# Redesigning a minibinder against phosphomevalonate kinase

This site on phosphomevalonate kinase from *Oppiella nova* poses a mixed chemical problem. Exposed leucines and aromatic rings lie among acidic and basic side chains, so a binder must cover greasy surface without stranding charges. Our binder is a helical protein of 63 residues. All structures and binding changes here come from a predictive model, not from measurement.

Target sequence: MANKKPKTVLLISGKRKCGKDFCVDLLSKCLSDLVVFRIASPIKRQFAKDHNLDFDRLLDATLYKEDYRQQMVEWSERIRASDPNYFLRLTIDESNAKSKSIWILSDARRLCDVQYFKSSEEFKDTRVLAIRISASVETRVKRGWSFTVGVDDKETECGLDSYTDWDFVIDNDGSDEDLMNELQPIIKLINS

Starting binder, the initial lead: SYEEPSSLARRAYKQGSPEAYDELRRRAYAGDPEAVDSFIILLEFKGDDQALNALYIELDRQQ

Backbone model:
Amino acid sequence: MANKKPKTVLLISGKRKCGKDFCVDLLSKCLSDLVVFRIASPIKRQFAKDHNLDFDRLLDATLYKEDYRQQMVEWSERIRASDPNYFLRLTIDESNAKSKSIWILSDARRLCDVQYFKSSEEFKDTRVLAIRISASVETRVKRGWSFTVGVDDKETECGLDSYTDWDFVIDNDGSDEDLMNELQPIIKLINS
Amino acid sequence: SYEEPSSLARRAYKQGSPEAYDELRRRAYAGDPEAVDSFIILLEFKGDDQALNALYIELDRQQ
């Protein structure tokens, strides 16, 4: 039997402390028949599988040993180097996405994340919307952001800095009500 | 006495302890970094994507 393709895919992107997850929550409350997933979600579980770590050893490896944390990062980056969409496909397969008409990827960070949906024959009939959530440096600092070497200078934060083909750019410098107003055109488009 | 977040996570996962789960959740929502890490691992292993999304939303809202 043929797998249903989604009618709509929302690709959510933004820097740390821009409010991406809150934006996703607001959208989720205004839309139905949807699933939200993250590329990052299966990494710890898959790392545990590949290294024969049970719950206890994963917990010890990620919480108490900095070198295990670094090993997981390096392992995941090596997989991405040979198969850039590996974790994206894994999170789609592990989610209930195939039964839903709206897919929300809440952590698009790399060009390959966007291209997986925008550039493939598989999604040619799908409305794919690339959405950038923006907040000023001042706002992000108020939310607890500070520049961190090894995080904010890496591809996971900078990988879409040169990407310009956003379908929407949402400013999240104001109130929650201001943000909901910014999201209304997106909601209107999806429901049209 | 104080119980480490990792011990709470183990009791919540292995014993299904609702008290350990609730206390770990409370500390994670309060922003304790070790509790956040432990709670994320617990939720990932349980496959509870709804609870994981709720946690990420709350952490994103905190200032």

## L52P

Binding-wise, the L52P mutant is predicted to be essentially unchanged. Binder Leu52, in helix 4, only grazes target Ser41, and proline makes no consistent contact, so there seems little to lose. The current lead stays.

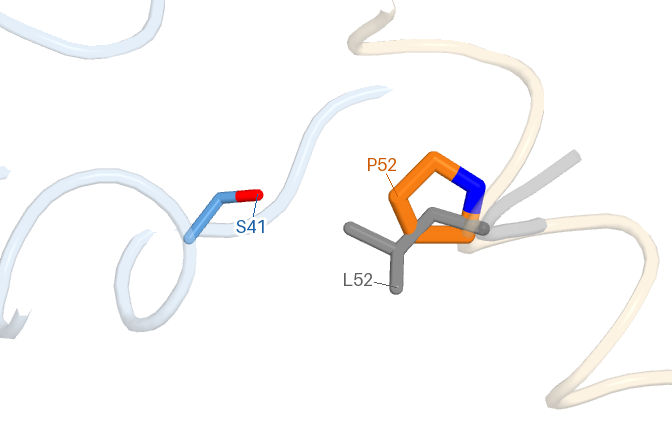
L52P near target Ser41, with the old side chain gray, the new one orange and target residues blue. In every panel, a dashed line is a polar contact in that particular model; the description keeps to bonds found in a majority of the models.

## I41Y, D60Q and Q63W

Predicted binding, given these replacements, drops. In the current lead, Ile41 in helix 3 rests on target Lys44, Phe55 and Leu59, Asp60 hydrogen-bonds to the target backbone, and the terminal Gln63 meets target Arg143. Tyrosine might crowd the isoleucine's site, but the discarded mutant has no reliable pose to test that.

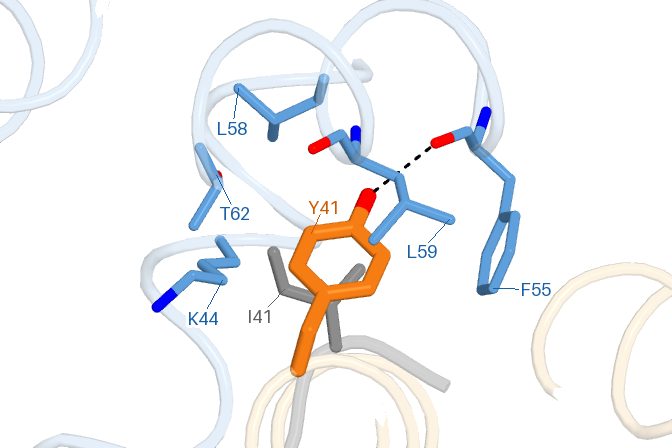
I41Y beside target Lys44, Phe55 and Leu59.

## E34P, S38L and I40L

Given these helix 3 replacements, the binder is predicted to bind worse. Leu38 settles against target Leu59 and Leu63, which serine only brushed, while positions 34 and 40 lose their faint contacts. Proline could disturb the helix, though the causes are not separated. None is kept.

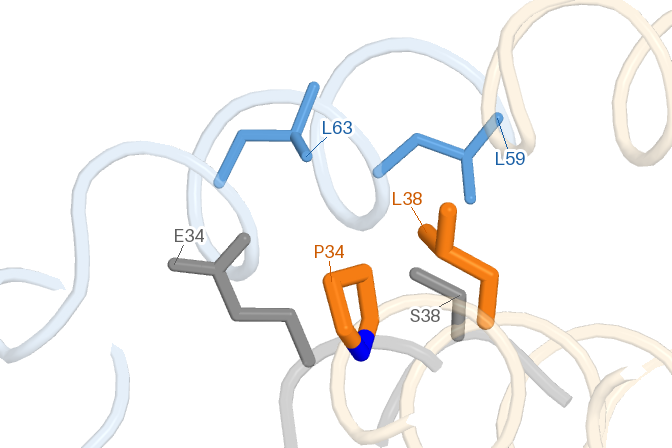
S38L and E34P near target Leu59 and Leu63.

## Q62E

The Q62E mutant is modelled to associate about as readily as the current lead, which stays. Binder Gln62 has no lasting contact, and glutamate merely skims target Lys17, apparently too loosely to profit from the opposite charge.

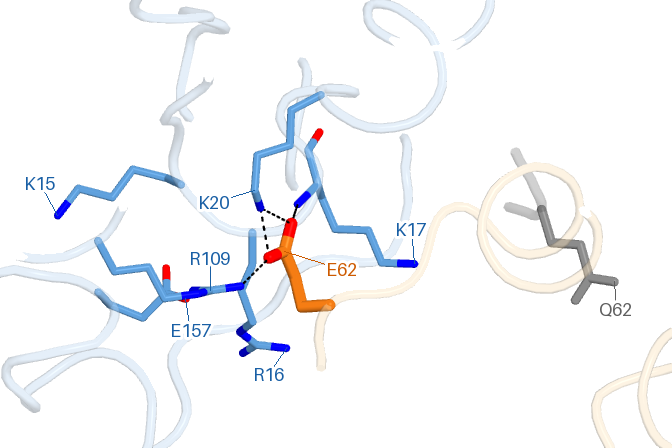
Q62E near target Lys17, with the old binder overlaid on the new pose.

## D49Y

Versus the current lead, D49Y is predicted to bind far better. Binder Asp49, in helix 4, hardly reaches target Ser41, whereas tyrosine lies against target Glu94 and hydrogen-bonds to it. Exchanging a carboxylate for a long, neutral donor plausibly suits this acidic neighbour. Binder Glu44 also gains a hydrogen bond to the backbone of target Lys44. This becomes the current lead.

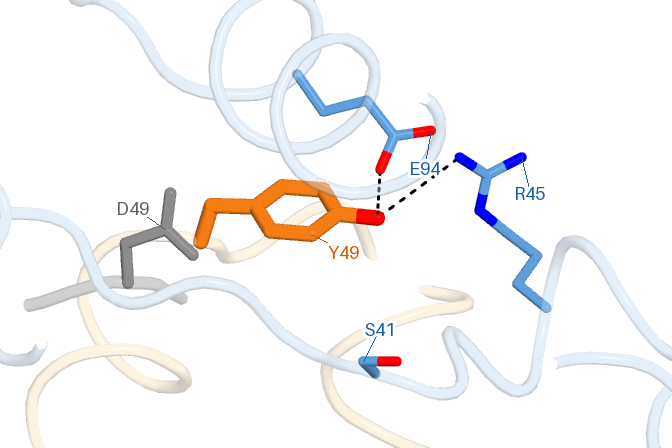
D49Y among target Ser41, Arg45 and Glu94.

## Y13M, I57K and Q63Y

Together, these replacements decrease the binder's predicted affinity. Met13 still covers target Phe55, Tyr63 retains a backbone hydrogen bond with target Arg16 but loses the packing, and Lys57 adds a salt bridge to target Asp25. The contacts offer no clear explanation, and the set is dropped.

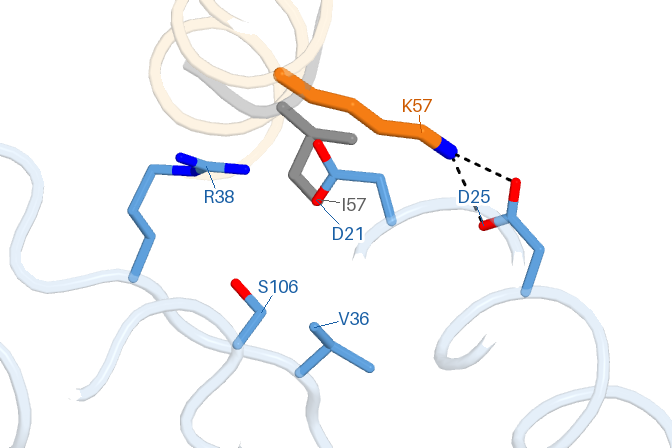
I57K near target Asp21 and Asp25.

## Y49D, N53D and D60E

This mutant's modelled binding is greatly impaired, and it is set aside. Binder Asp53 pairs with target Arg38, while Glu60 trades salt bridges to target Arg38 and Arg109 for backbone hydrogen bonds. Restoring Asp49 removes the hydrogen bond to target Glu94, probably a major cost given the effect of D49Y alone.

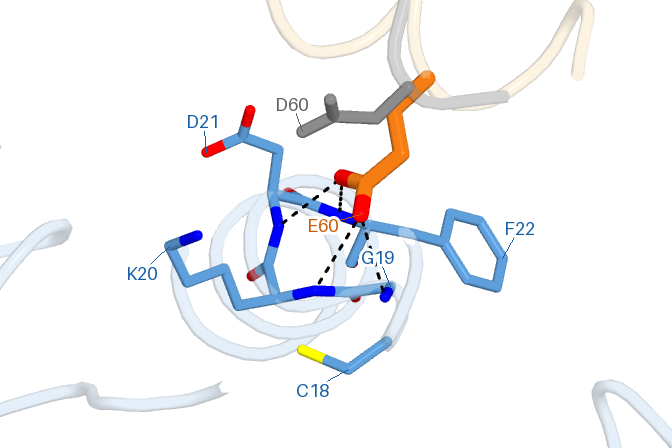
D60E beside target Gly19 to Phe22, with the old binder overlaid on the new pose.

## S6Y

Given S6Y, computed binding falls. Binder Ser6, in helix 1, nestles against target Tyr64 and hydrogen-bonds to it. Tyrosine lies on target Leu59 and Leu63 instead, and binder Asp37 loses touch with that same Leu63, suggesting the ring is too bulky. Serine stays.

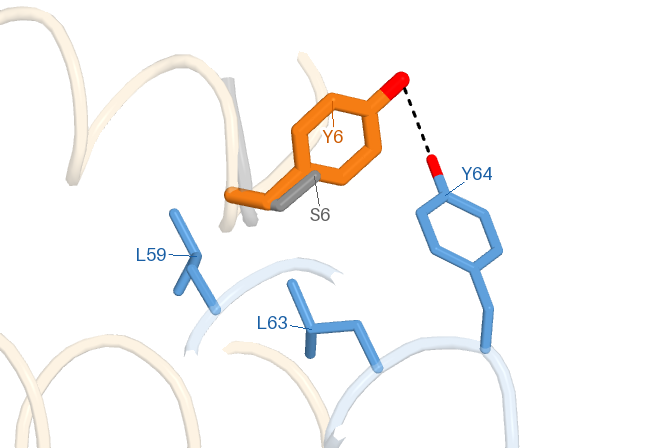
S6Y among target Leu59, Leu63 and Tyr64.

## S6I, Y13N and D60R

With these replacements, the binder is expected to bind far worse. Ile6 cannot hydrogen-bond to target Tyr64, and Asn13 offers target Phe55 less surface. Arg60 reverses a charge that paired with target Arg38 and Arg109, and ends up on target Phe22. Any of these could contribute, and none is retained.

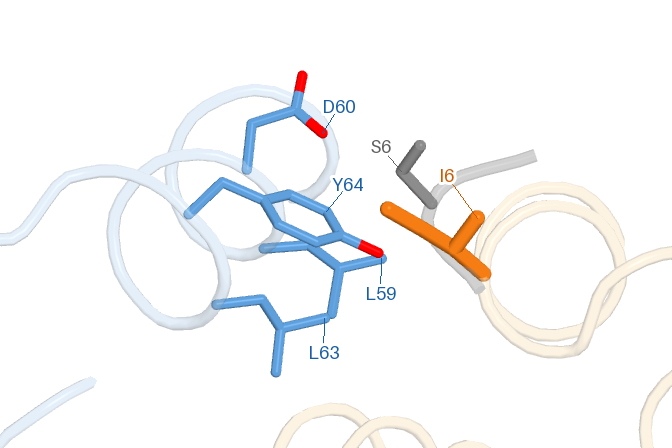
S6I near target Leu59 and Tyr64.

## D37E, L52E and I57A

This mutant is predicted to associate more readily than the current lead. Binder Glu37 keeps its hold on target Leu63 and reaches Arg69 for a salt bridge. Glu52 hydrogen-bonds to target Ser41, which leucine could not do, and the smaller Ala57 fits against target Asp25. The credit cannot be divided, and all three enter the current lead.

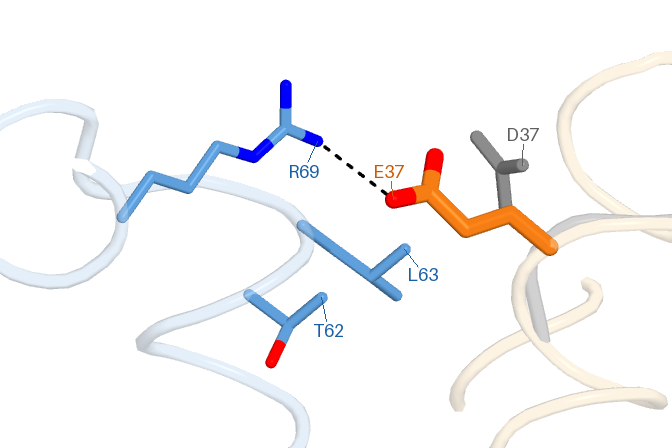
D37E near target Leu63 and Arg69, with the old binder overlaid on the new pose.

## A9D, E37A and A57M

Against the current lead, this combination is computed to bind far worse and is rejected. It puts charge where binder Ala9 meets target Phe55, removes the partner of target Arg69, and adds bulk beside target Asp25. Without a dependable pose, these remain only possible causes.

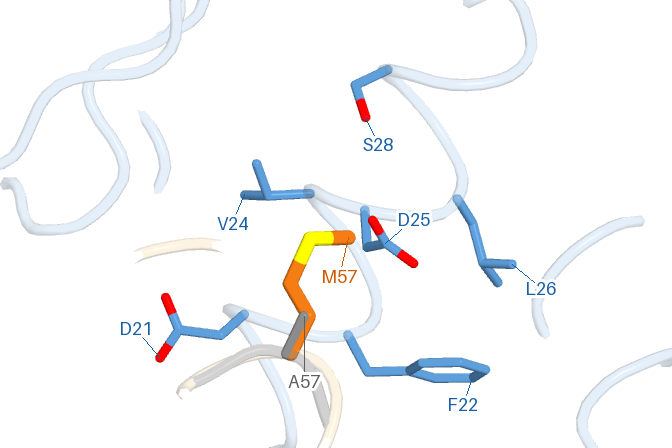
A57M near target Asp21 and Asp25, with the mutant overlaid on the earlier design's pose.

## S38L

On its own, S38L hardly alters predicted affinity. Leucine gains contact with target Leu63 as binder Glu37 loses it, perhaps an even trade. This hints that E34P or I40L caused the earlier decline, although the lead has since changed. Ser38 remains.

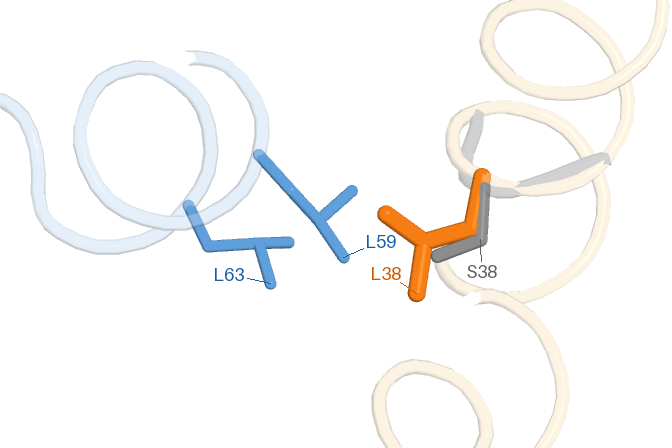
S38L beside target Leu59 and Leu63.

## A9S, E34L and E37D

Modelled binding is about the same for this mutant, so the current lead stands. Binder Ser9 loosens from target Phe55, Leu34 gives up a hydrogen bond to target Tyr64, and Asp37 loses the salt bridge to target Arg69. Those contacts look dispensable, or are offset by binder Ile41 regaining Phe55.

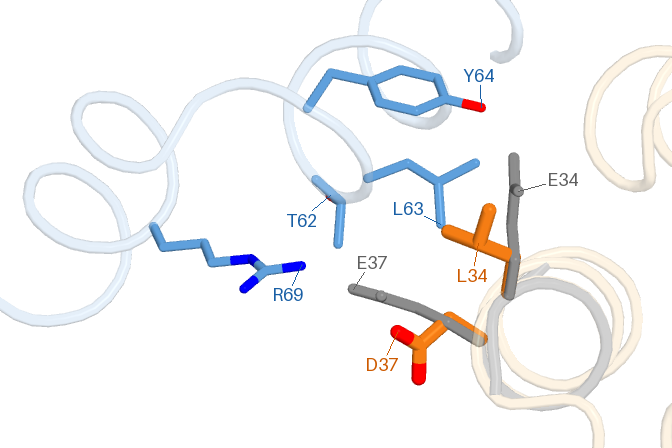
E37D and E34L near target Leu63, Tyr64 and Arg69.

## E44A, E52Q and N53K

Predicted binding drops sharply with these replacements, which are discarded. Binder Ala44 forfeits glutamate's salt bridge to target Lys44, while Gln52 preserves the hydrogen bond to target Ser41. Lys53 loses asparagine's bond to the target Val36 backbone and brings positive charge beside target Arg38. Together they probably make the binder too positive for this basic stretch.

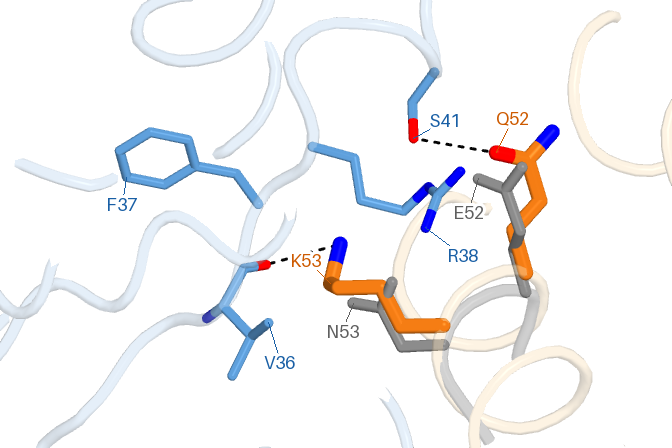
N53K and E52Q near target Val36, Arg38 and Ser41.

## R10H

Given R10H, the binder is expected to bind about as well as the current lead. Arg10 forms salt bridges with target Asp56 and Asp60, whereas histidine hydrogen-bonds to Asp56, and binder Lys14 switches to target Asp54. This acidic patch seems to accept alternative arrangements. Arginine stays.

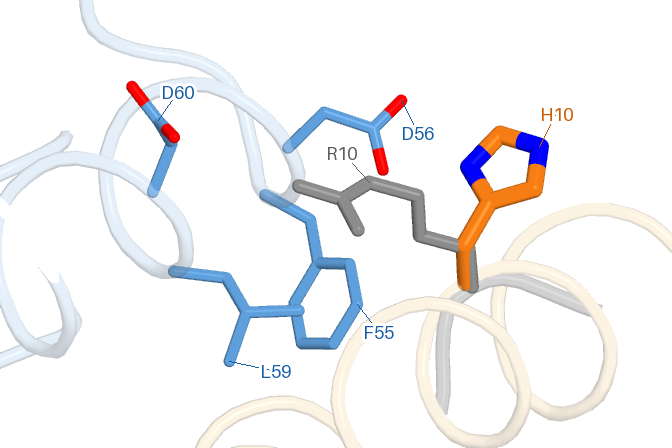
R10H near target Asp56 and Asp60.

## L42F, F45L and R61F

This mutant is modelled to associate less readily and is not kept. Binder Phe42 makes poorer contact with target Phe55 than leucine did. Leu45 still meets target Phe55 and Leu58 but misses Ala48, and Phe61 rests on target Phe22 as arginine did. A looser fit around Phe55 may be responsible.

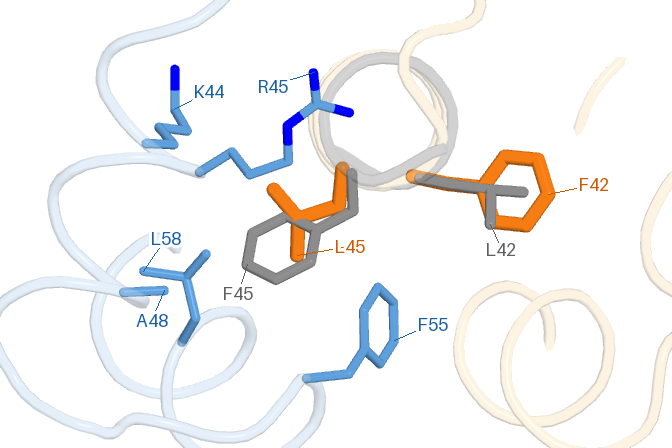
F45L and L42F around target Ala48, Phe55 and Leu58.

## S6V, F45Y and A57E

Compared with the current lead, this mutant is predicted to bind far worse. Binder Val6 lacks the hydroxyl for target Tyr64, Tyr45 adds one at a largely nonpolar contact, and Glu57 would face target Asp25. No trustworthy pose emerges to distinguish these possibilities, and the lead stands.

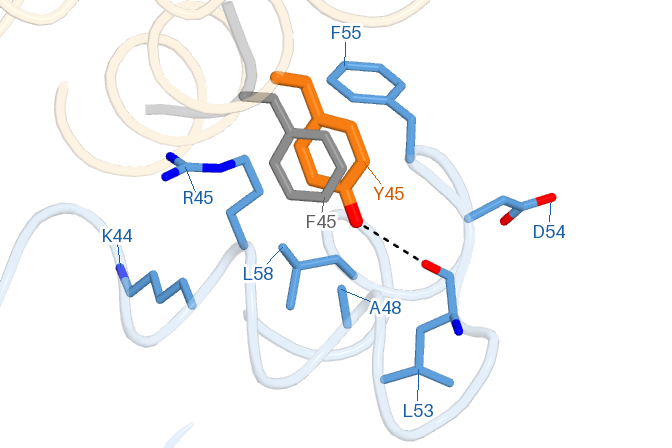
F45Y among target Ala48, Phe55 and Leu58.

## The design with D37E, D49Y, L52E and I57A

The best design carries these four replacements. It has a confidently modelled interface and is predicted to bind far better than the start.

Final sequence: SYEEPSSLARRAYKQGSPEAYDELRRRAYAGDPEAVESFIILLEFKGDYQAENALYAELDRQQ

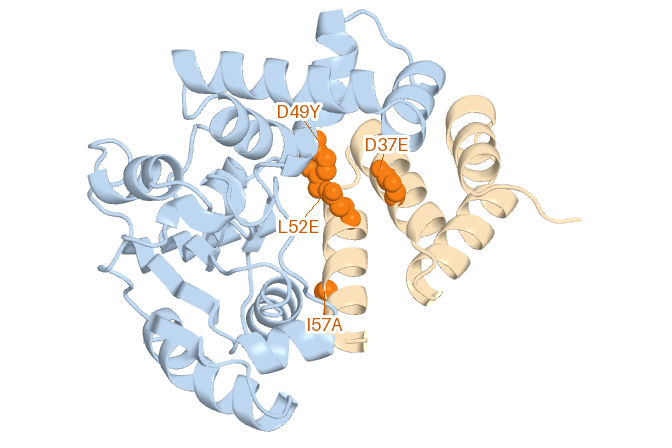
The final complex, with the target pale blue, the binder pale orange and side chains differing from the start as orange spheres.

The predictions most clearly favor binder Tyr49, whose ring rests on target Ser41 and whose hydroxyl reaches target Glu94. They also favor keeping binder Tyr13, Ile41, Leu42 and Phe45 as a nonpolar cover for the target surface around Phe55, Leu58 and Leu59, with a small Ser6 beside target Tyr64.

Around that core, the favored binder has Glu44 against target Lys44, Asn53 at the Val36 backbone, Glu52 bonding to Ser41, a compact Ala57 by Asp25, and Asp60 bonding to the target backbone from Lys20 to Phe22. Binder positions 10, 37, 38 and 62 appear more forgiving.

The predictions argue against aspartate at binder position 49 and tyrosine at position 6. More tentatively, since the evidence comes from combined replacements, they disfavor positive charge at positions 53 and 60, long side chains at 57, and reshaping the nonpolar core.